# Minibinder replacements against ubiquinol-cytochrome C reductase

The target was ubiquinol-cytochrome C reductase from the Klebsiella/Raoultella group.

Target sequence: MSLYNDLVRHEFGKGATVDELEGIQNRMDEAVSDLLLGISAIGSLMFWATDNDNYTEETAKGDMRKIGAMLGTIGEVVLALNDTVANAGVCRSDCVKESKMRAGK

Starting binder sequence: SKSLFRKVLLAILSVLVELRADNEAAGVFRFGLSEEDEEVNAELTLRRGEGVAERIRESLEEAGIENIEIEVEEEEDEEGPRTTINITVRN

The two are predicted to dock like this:
């Protein structure tokens, strides 16, 4: 099984409120944004680090391998969080529709 | 824009995750992203990059992105071949 499948959520509890689902969406969306911006910053740092003679070629090779592995793992996390935001959005939309139907609208 | 940047990066990450699942990922050696004036630029350098550019184009197209430019540069260093993929997406 994949890390993505272990992390993605399809269920949010039978009693989940619109506010709770919105909270989940906001927190996970912020996490996605933070991780993507962090990936971009690491790329920028890698570019500038190669101009430093004290950053040896051997150390750089090791770091690049580690960063590559991290990107694979973070990719699964980000994809799972992003899909969970979408799933929570569908659930929230359903809750709003049900609430309106009960009110006679 | 933030939405375009996010879509592009998610599409690229989806491919990198697939490469790892297929044991094709030799590691991303360099990964650059920039966003300026409704344009997103990405650069990847990979050891086993055969077919990756095509997979990236497909992923971007599936995300609804239409103005895609991809340039592929092949070279070789002491450790073997490497593929550099430059992606430009415009709004």
């Amino acid at each position: 099984m994949s890390l993505y499948n272990d992390l993605v959520r399809h269920e949010f509890g039978k009693g989940a409120t619109v506010d709770e689902l919105e909270g989940i969406q906001n927190r996970m969306d912020e996490a996605v944004s933070d991780l993507l911006l962090g990936i971009s910053a690491i790329g920028s740092l890698m570019f500038w680090a190669t101009d430093n003679d004290n950053y040896t070629e051997e150390t750089a090779k090791g770091d690049m391998r580690k960063i590559g592995a991290m990107l694979g793992t973070i990719g699964e996390v980000v994809l799972a969080l992003n899909d969970t935001v979408a799933n929570a959005g569908v659930c929230r939309s359903d809750c709003v529709k049900e609430s309106k139907m009960r009110a006679g609208k | 824009s933030k939405s375009l940047f996010r879509k592009v990066l998610l599409a690229i990450l989806s491919v990198l995750v697939e490469l790892r699942a297929d044991n094709e990922a030799a590691g991303v050696f360099r990964f650059g992203l920039s966003e300026e004036d409704e344009e997103v630029n990405a650069e990847l350098t990979l050891r086993r990059g055969e077919g990756v550019a095509e997979r990236i184009r497909e992923s971007l197209e599936e995300a609804g992105i239409e103005n895609i430019e991809i340039e592929v540069e092949e070279e070789e260093d002491e450790e073997g071949p490497r593929t550099t993929i430059n992606i430009t997406v415009r709004n």

All structures and binding effects described here were predicted by computer, not measured.

## R6->F, R20->N and E79->W

In the binder's first helix, R6 formed a salt bridge with target D29, lay against V32 and L36, and hydrogen-bonded to N82. Binder R20 made polar contacts with target G72, T73 and E76, while the binder's loop residue E79 paired with target K61.

With all three replaced, predicted binding was weaker than for the starting design. The candidate could not be placed reliably on the target. Losing the charge pairs was a plausible cause, but no single replacement could be blamed.

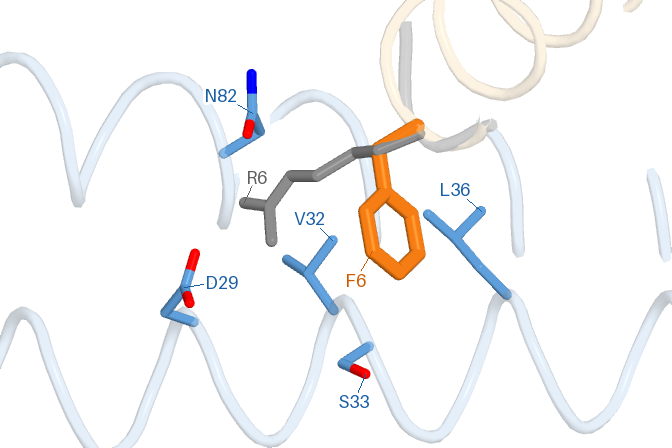
Binder R6->F overlaid on the earlier pose near target D29, V32, L36 and N82, with the old side chain gray, the new one orange and target residues blue. In every panel, a dashed line is a polar contact in that particular model; the text goes by what most predictions agree on, which may be fewer bonds.

## F5->I and R20->H

On the same helix, binder F5 rested against target S40, and binder R20 reached target G72, T73 and E76.

This candidate was predicted to bind worse than the starting design, and its position was uncertain. Histidine is shorter than arginine and mostly neutral, so it may have been unable to maintain the same polar contacts.

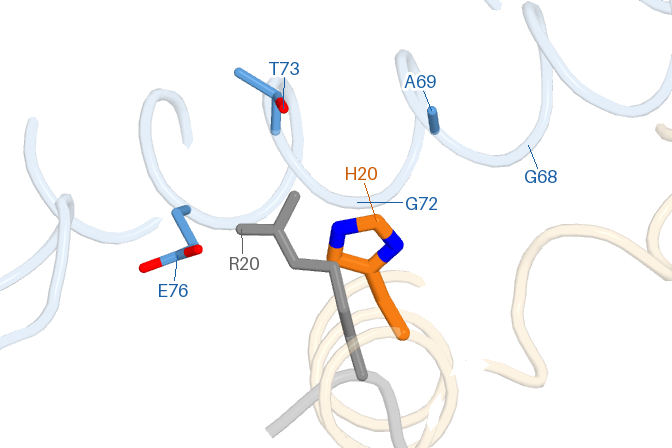
Binder R20->H beside target G72, T73 and E76.

## R6->K and L10->H

Binder R6 linked target D29 and N82. One helical turn along, L10 only grazed target V78, L79 and N82.

Predicted affinity fell, leaving the starting design as the best design so far. No dependable binding arrangement emerged. Lysine keeps the charge but lacks arginine's broad hydrogen-bonding group, and histidine brings polarity near hydrophobic side chains; either could have mattered.

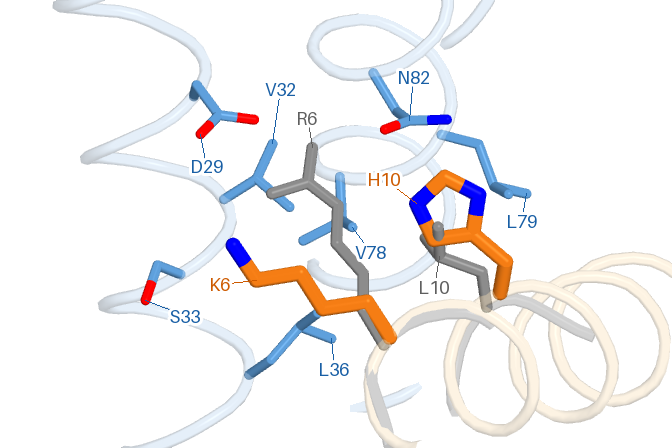
Binder R6->K and L10->H overlaid on the earlier pose near target D29, V78, L79 and N82.

## F5->R, L9->K and V28->F

The binder's helix residues F5 and L9 contacted target S40 and L36, respectively. In its first strand, V28 had marginal contact with target M64.

The result was expected to be a weaker binder, and its contacts could not be assigned with confidence. Putting positive charges into a largely hydrophobic patch was probably costly.

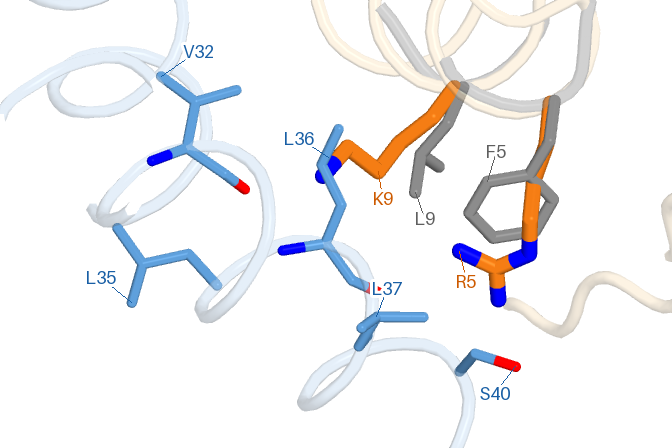
Binder F5->R and L9->K overlaid on the earlier pose near target L36, L37 and S40.

## G32->F and L33->V

Both positions lay in the binder's first strand. G32 had no consistent partner, while L33 hydrogen-bonded through its backbone to target S40.

Predicted binding was much stronger, and this candidate became the best design so far. Binder F32 settled against target S44, V33 kept the backbone bond, and binder F5 gained contact with target L36. Valine favors strand geometry more than leucine does, and replacing glycine limits flexibility, so a steadier strand may have helped alongside the added packing.

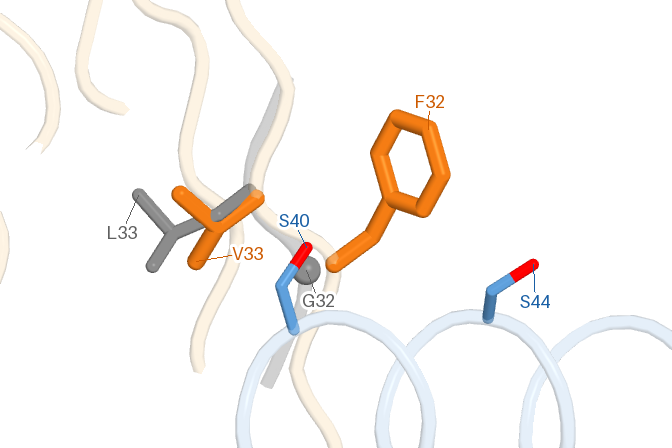
Binder G32->F and L33->V beside target S40 and S44.

## L16->I, R30->F and F31->L

The binder's helix residue L16 made no lasting target contact. On the strand, R30 brushed target M46, F47, T50 and M64, and binder F31 lay against target I39 and L71.

Predicted affinity rose, and all three replacements were carried forward. Binder F30 packed against target M46 and F47, while binder I16 and L31 both met target L71. A hydrophobic ring probably suited the M46/F47 patch better than arginine, although its contribution was not isolated.

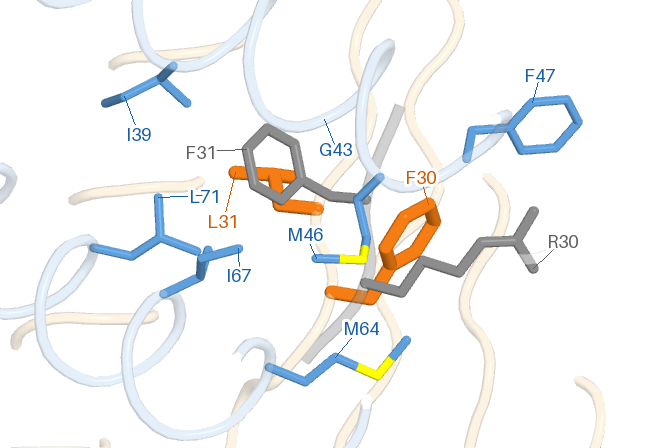
Binder F31->L and R30->F among target I39, M46, F47 and L71.

## F30->V and F32->V

In the best design so far, strand residue F30 covered target M46 and F47, and binder F32 spanned target G43, S44 and F47.

The double valine candidate was predicted to bind worse and was dropped. Binder V30 touched target M64 instead, and binder V32 retained only target G43. The shorter side chains apparently left target M46 and F47 uncovered.

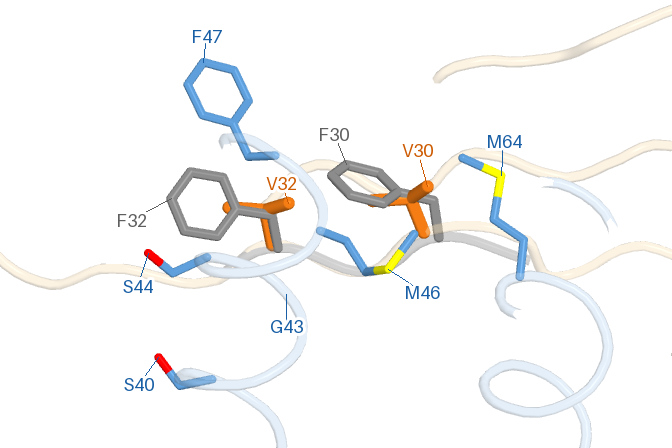
Binder F32->V and F30->V near target G43, M46, F47 and M64.

## L13->F, I16->A and F32->N

From the binder's helix, L13 contacted target I39 and G75, and I16 met target L71. The binder's strand residue F32 lay over target G43, S44 and F47.

Predicted affinity fell sharply, with no trustworthy placement of the binder, and the replacements were discarded. Phenylalanine may have crowded the space beside target G75 while alanine gave up packing. The asparagine's effect could not be separated from these.

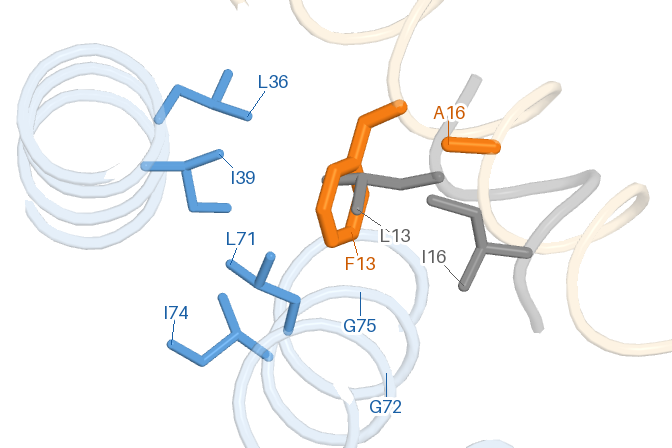
Binder L13->F and I16->A near target I39, L71 and G75.

## A21->R, F29->M and R47->E

Neither A21 in the binder's first helix nor R47 in its second strand had a regular target partner. F29, in its first strand, touched target M64.

This candidate was expected to be a stronger binder and became the best design so far. Binder R21 formed a salt bridge with target E76, and binder E47 formed one with target R65. Binder M29 contacted target M64 and R65, and binder V28 now met target G68. Better charge matching was a likely contributor.

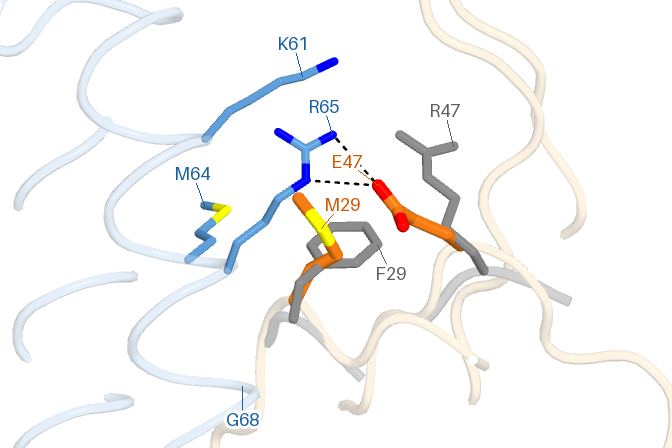
Binder F29->M and R47->E beside target K61, M64, R65 and G68.

## S14->K and F32->Q

The binder's helix residue S14 touched target L79, while its strand residue F32 covered target G43, S44 and F47.

The pair was predicted to bind better and was kept. Binder K14 still touched target L79, and binder Q32 rested on target G43 alone. These contacts did not explain the gain, but an aromatic ring at position 32 was evidently dispensable.

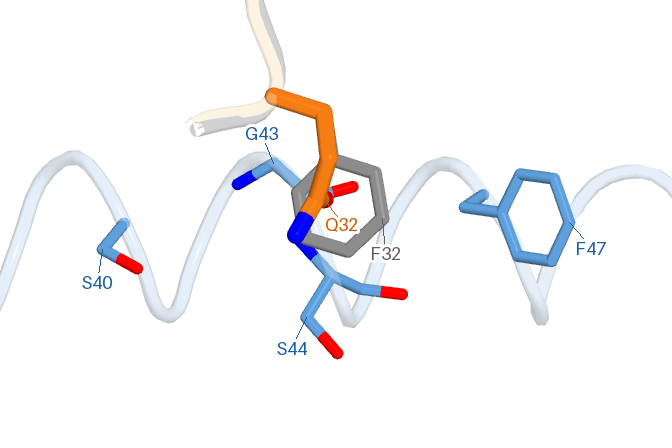
Binder F32->Q near target G43, S44 and F47.

## V28->Y and F30->I

Along the binder's first strand, V28 sat against target G68, and F30 against target M46 and F47.

Predicted binding was essentially unchanged, so neither replacement was adopted. Binder Y28 reached target M64 and R65, and binder I30 met target M46 and I67. Binder M29 traded packing against target M64 for a backbone hydrogen bond with it, and joined binder I16 in touching target L71. Gains and losses may have balanced.

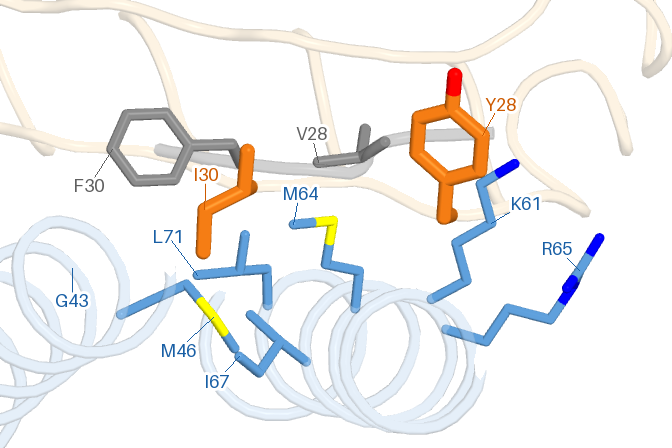
Binder F30->I and V28->Y among target M46, M64, R65 and I67.

## L13->R and F30->G

Binder L13 fitted against target I39 and G75 from the helix, and binder F30 covered target M46 and F47 from the strand.

This candidate was expected to be a far weaker binder and was set aside. Its position on the target was unresolved. Arginine probably put a charge into a tight nonpolar site, while glycine removed a packing side chain and may have loosened the strand.

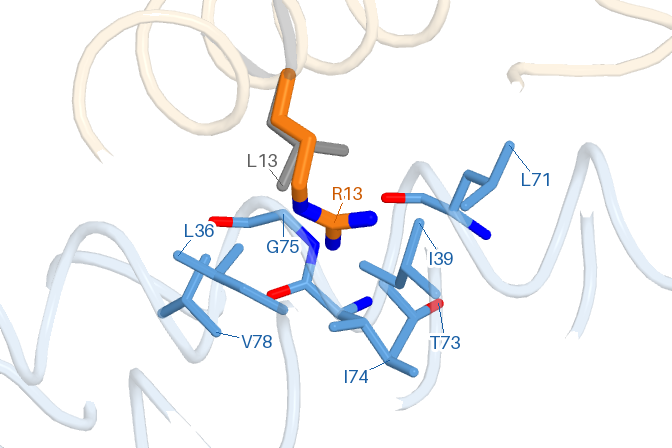
Binder L13->R overlaid on the earlier pose near target I39, L71 and G75.

## G27->A and R82->W

Binder G27, in the first strand, and R82, in the fourth, both lacked persistent contact with the target.

Predicted affinity rose, making this the best design so far. Neither new residue engaged the target steadily. Elsewhere, binder D77 gained a salt bridge with target K61, and binder M29 renewed its contact with target R65. An indirect effect on the fold was possible, but the cause remained unclear.

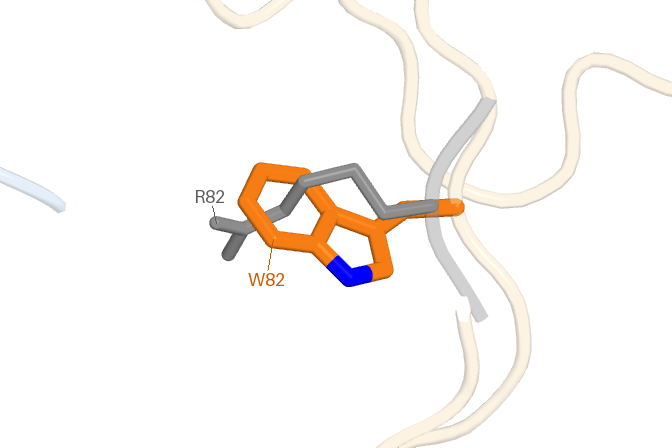
Binder R82->W, with no target residue near enough to be drawn.

## R6->M and Q32->I

The binder's helix residue R6 bonded to target D29 and N82 while lying against V32 and L36. Its strand residue Q32 by now touched target G43 and F47.

Predicted binding was weaker, and the pair was not kept. Binder I32 had the same partners as before, but M6 touched only target S33 and L36, and binder F5 lost contact with target L36 and L37. The combined loss of polar bonds and nearby packing was the likely reason.

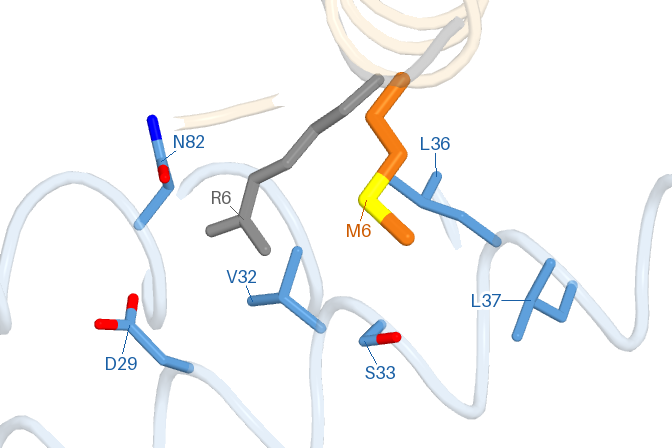
Binder R6->M near target D29, S33, L36 and N82.

## R6->H and L9->M

Binder R6 again started with its contacts to target D29, V32, L36 and N82. Its helix neighbor L9 touched target L36 and I39.

Predicted affinity stayed about level, and the best design so far was retained. Binder H6 kept the packing against target V32 and L36 without the polar bonds, and binder M9 kept leucine's partners. This suggested that the salt bridge was not essential when packing survived, though M9 may have compensated.

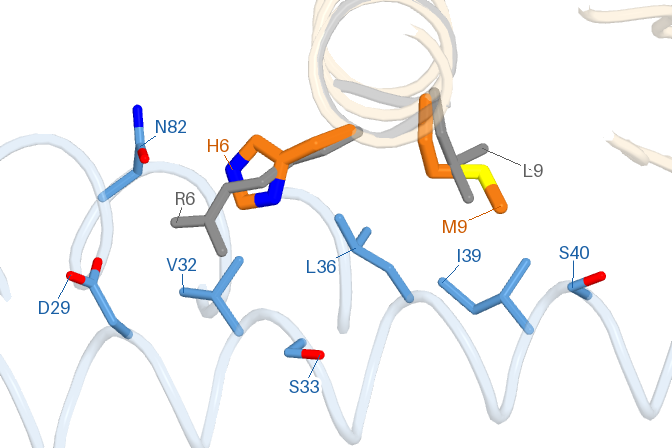
Binder R6->H and L9->M beside target D29, V32, L36 and I39.

## K2->L and L31->F

K2, in the binder's opening loop, formed a salt bridge with target D29. The binder's strand residue L31 contacted target L71.

The candidate was predicted to bind much worse and was dropped. Binder L2 had no stable partner, while binder F31 touched target I39 and L71. The lost charge pair, crowding by the larger ring, or both could have been responsible.

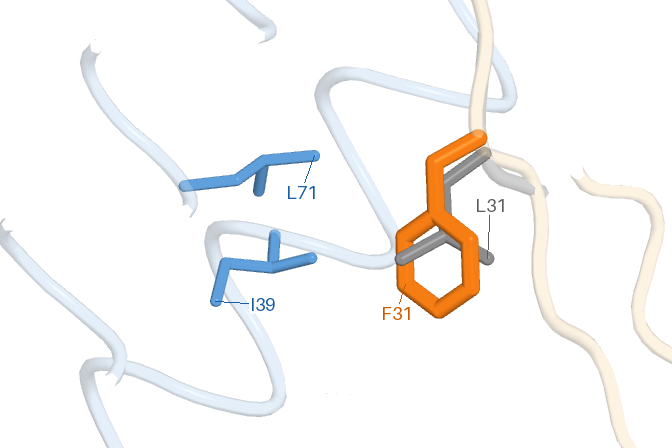
Binder L31->F beside target I39 and L71.

## The final design and what the predictions favored

The best design overall was the candidate that added G27->A and R82->W, and it was predicted to bind far better than the start. Relative to the starting sequence, it also carried S14->K, L16->I, A21->R, F29->M, R30->F, F31->L, G32->Q, L33->V and R47->E.

Final sequence: SKSLFRKVLLAILKVIVELRRDNEAAAVMFLQVSEEDEEVNAELTLERGEGVAERIRESLEEAGIENIEIEVEEEEDEEGPWTTINITVRN

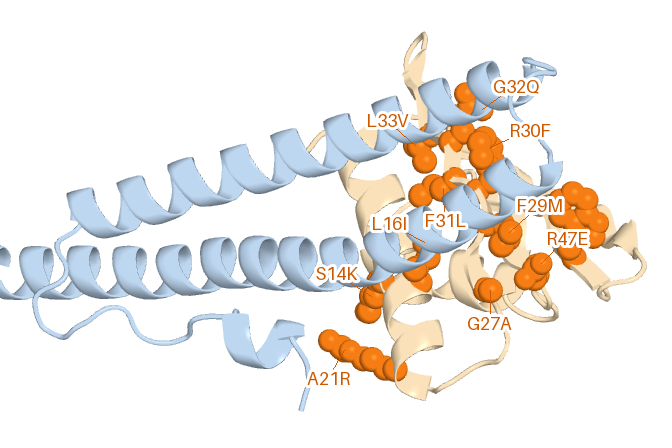
The final complex, with the target pale blue, the binder pale orange and side chains that differ from the start as orange spheres.

Because replacements always came in groups, preferences at single positions were inferred. The predictions favored a hydrophobic center, with binder F5, L9, L10, L13 and V17 covering the target surface around L36, I39, G75 and L79. On the binder's strand, they favored methionine at 29 against target M64, phenylalanine or possibly isoleucine at 30 against target M46, and leucine at 31 against target L71. Binder position 32 accepted phenylalanine or glutamine over target G43, next to the backbone bond from V33 to target S40.

Around this center, the predictions favored complementary charges: binder K2 and R6 with target D29, binder R21 with target E76, binder E47 with target R65, and binder D77 and E79 with target K61. Binder R20 added hydrogen bonds to target A69 and T73. The changes to avoid, judging by candidates with weaker predicted binding, were positive charges at binder positions 5, 9 or 13, bulky rings at 13 or 31, small residues at 30, and loss of K2 or R20.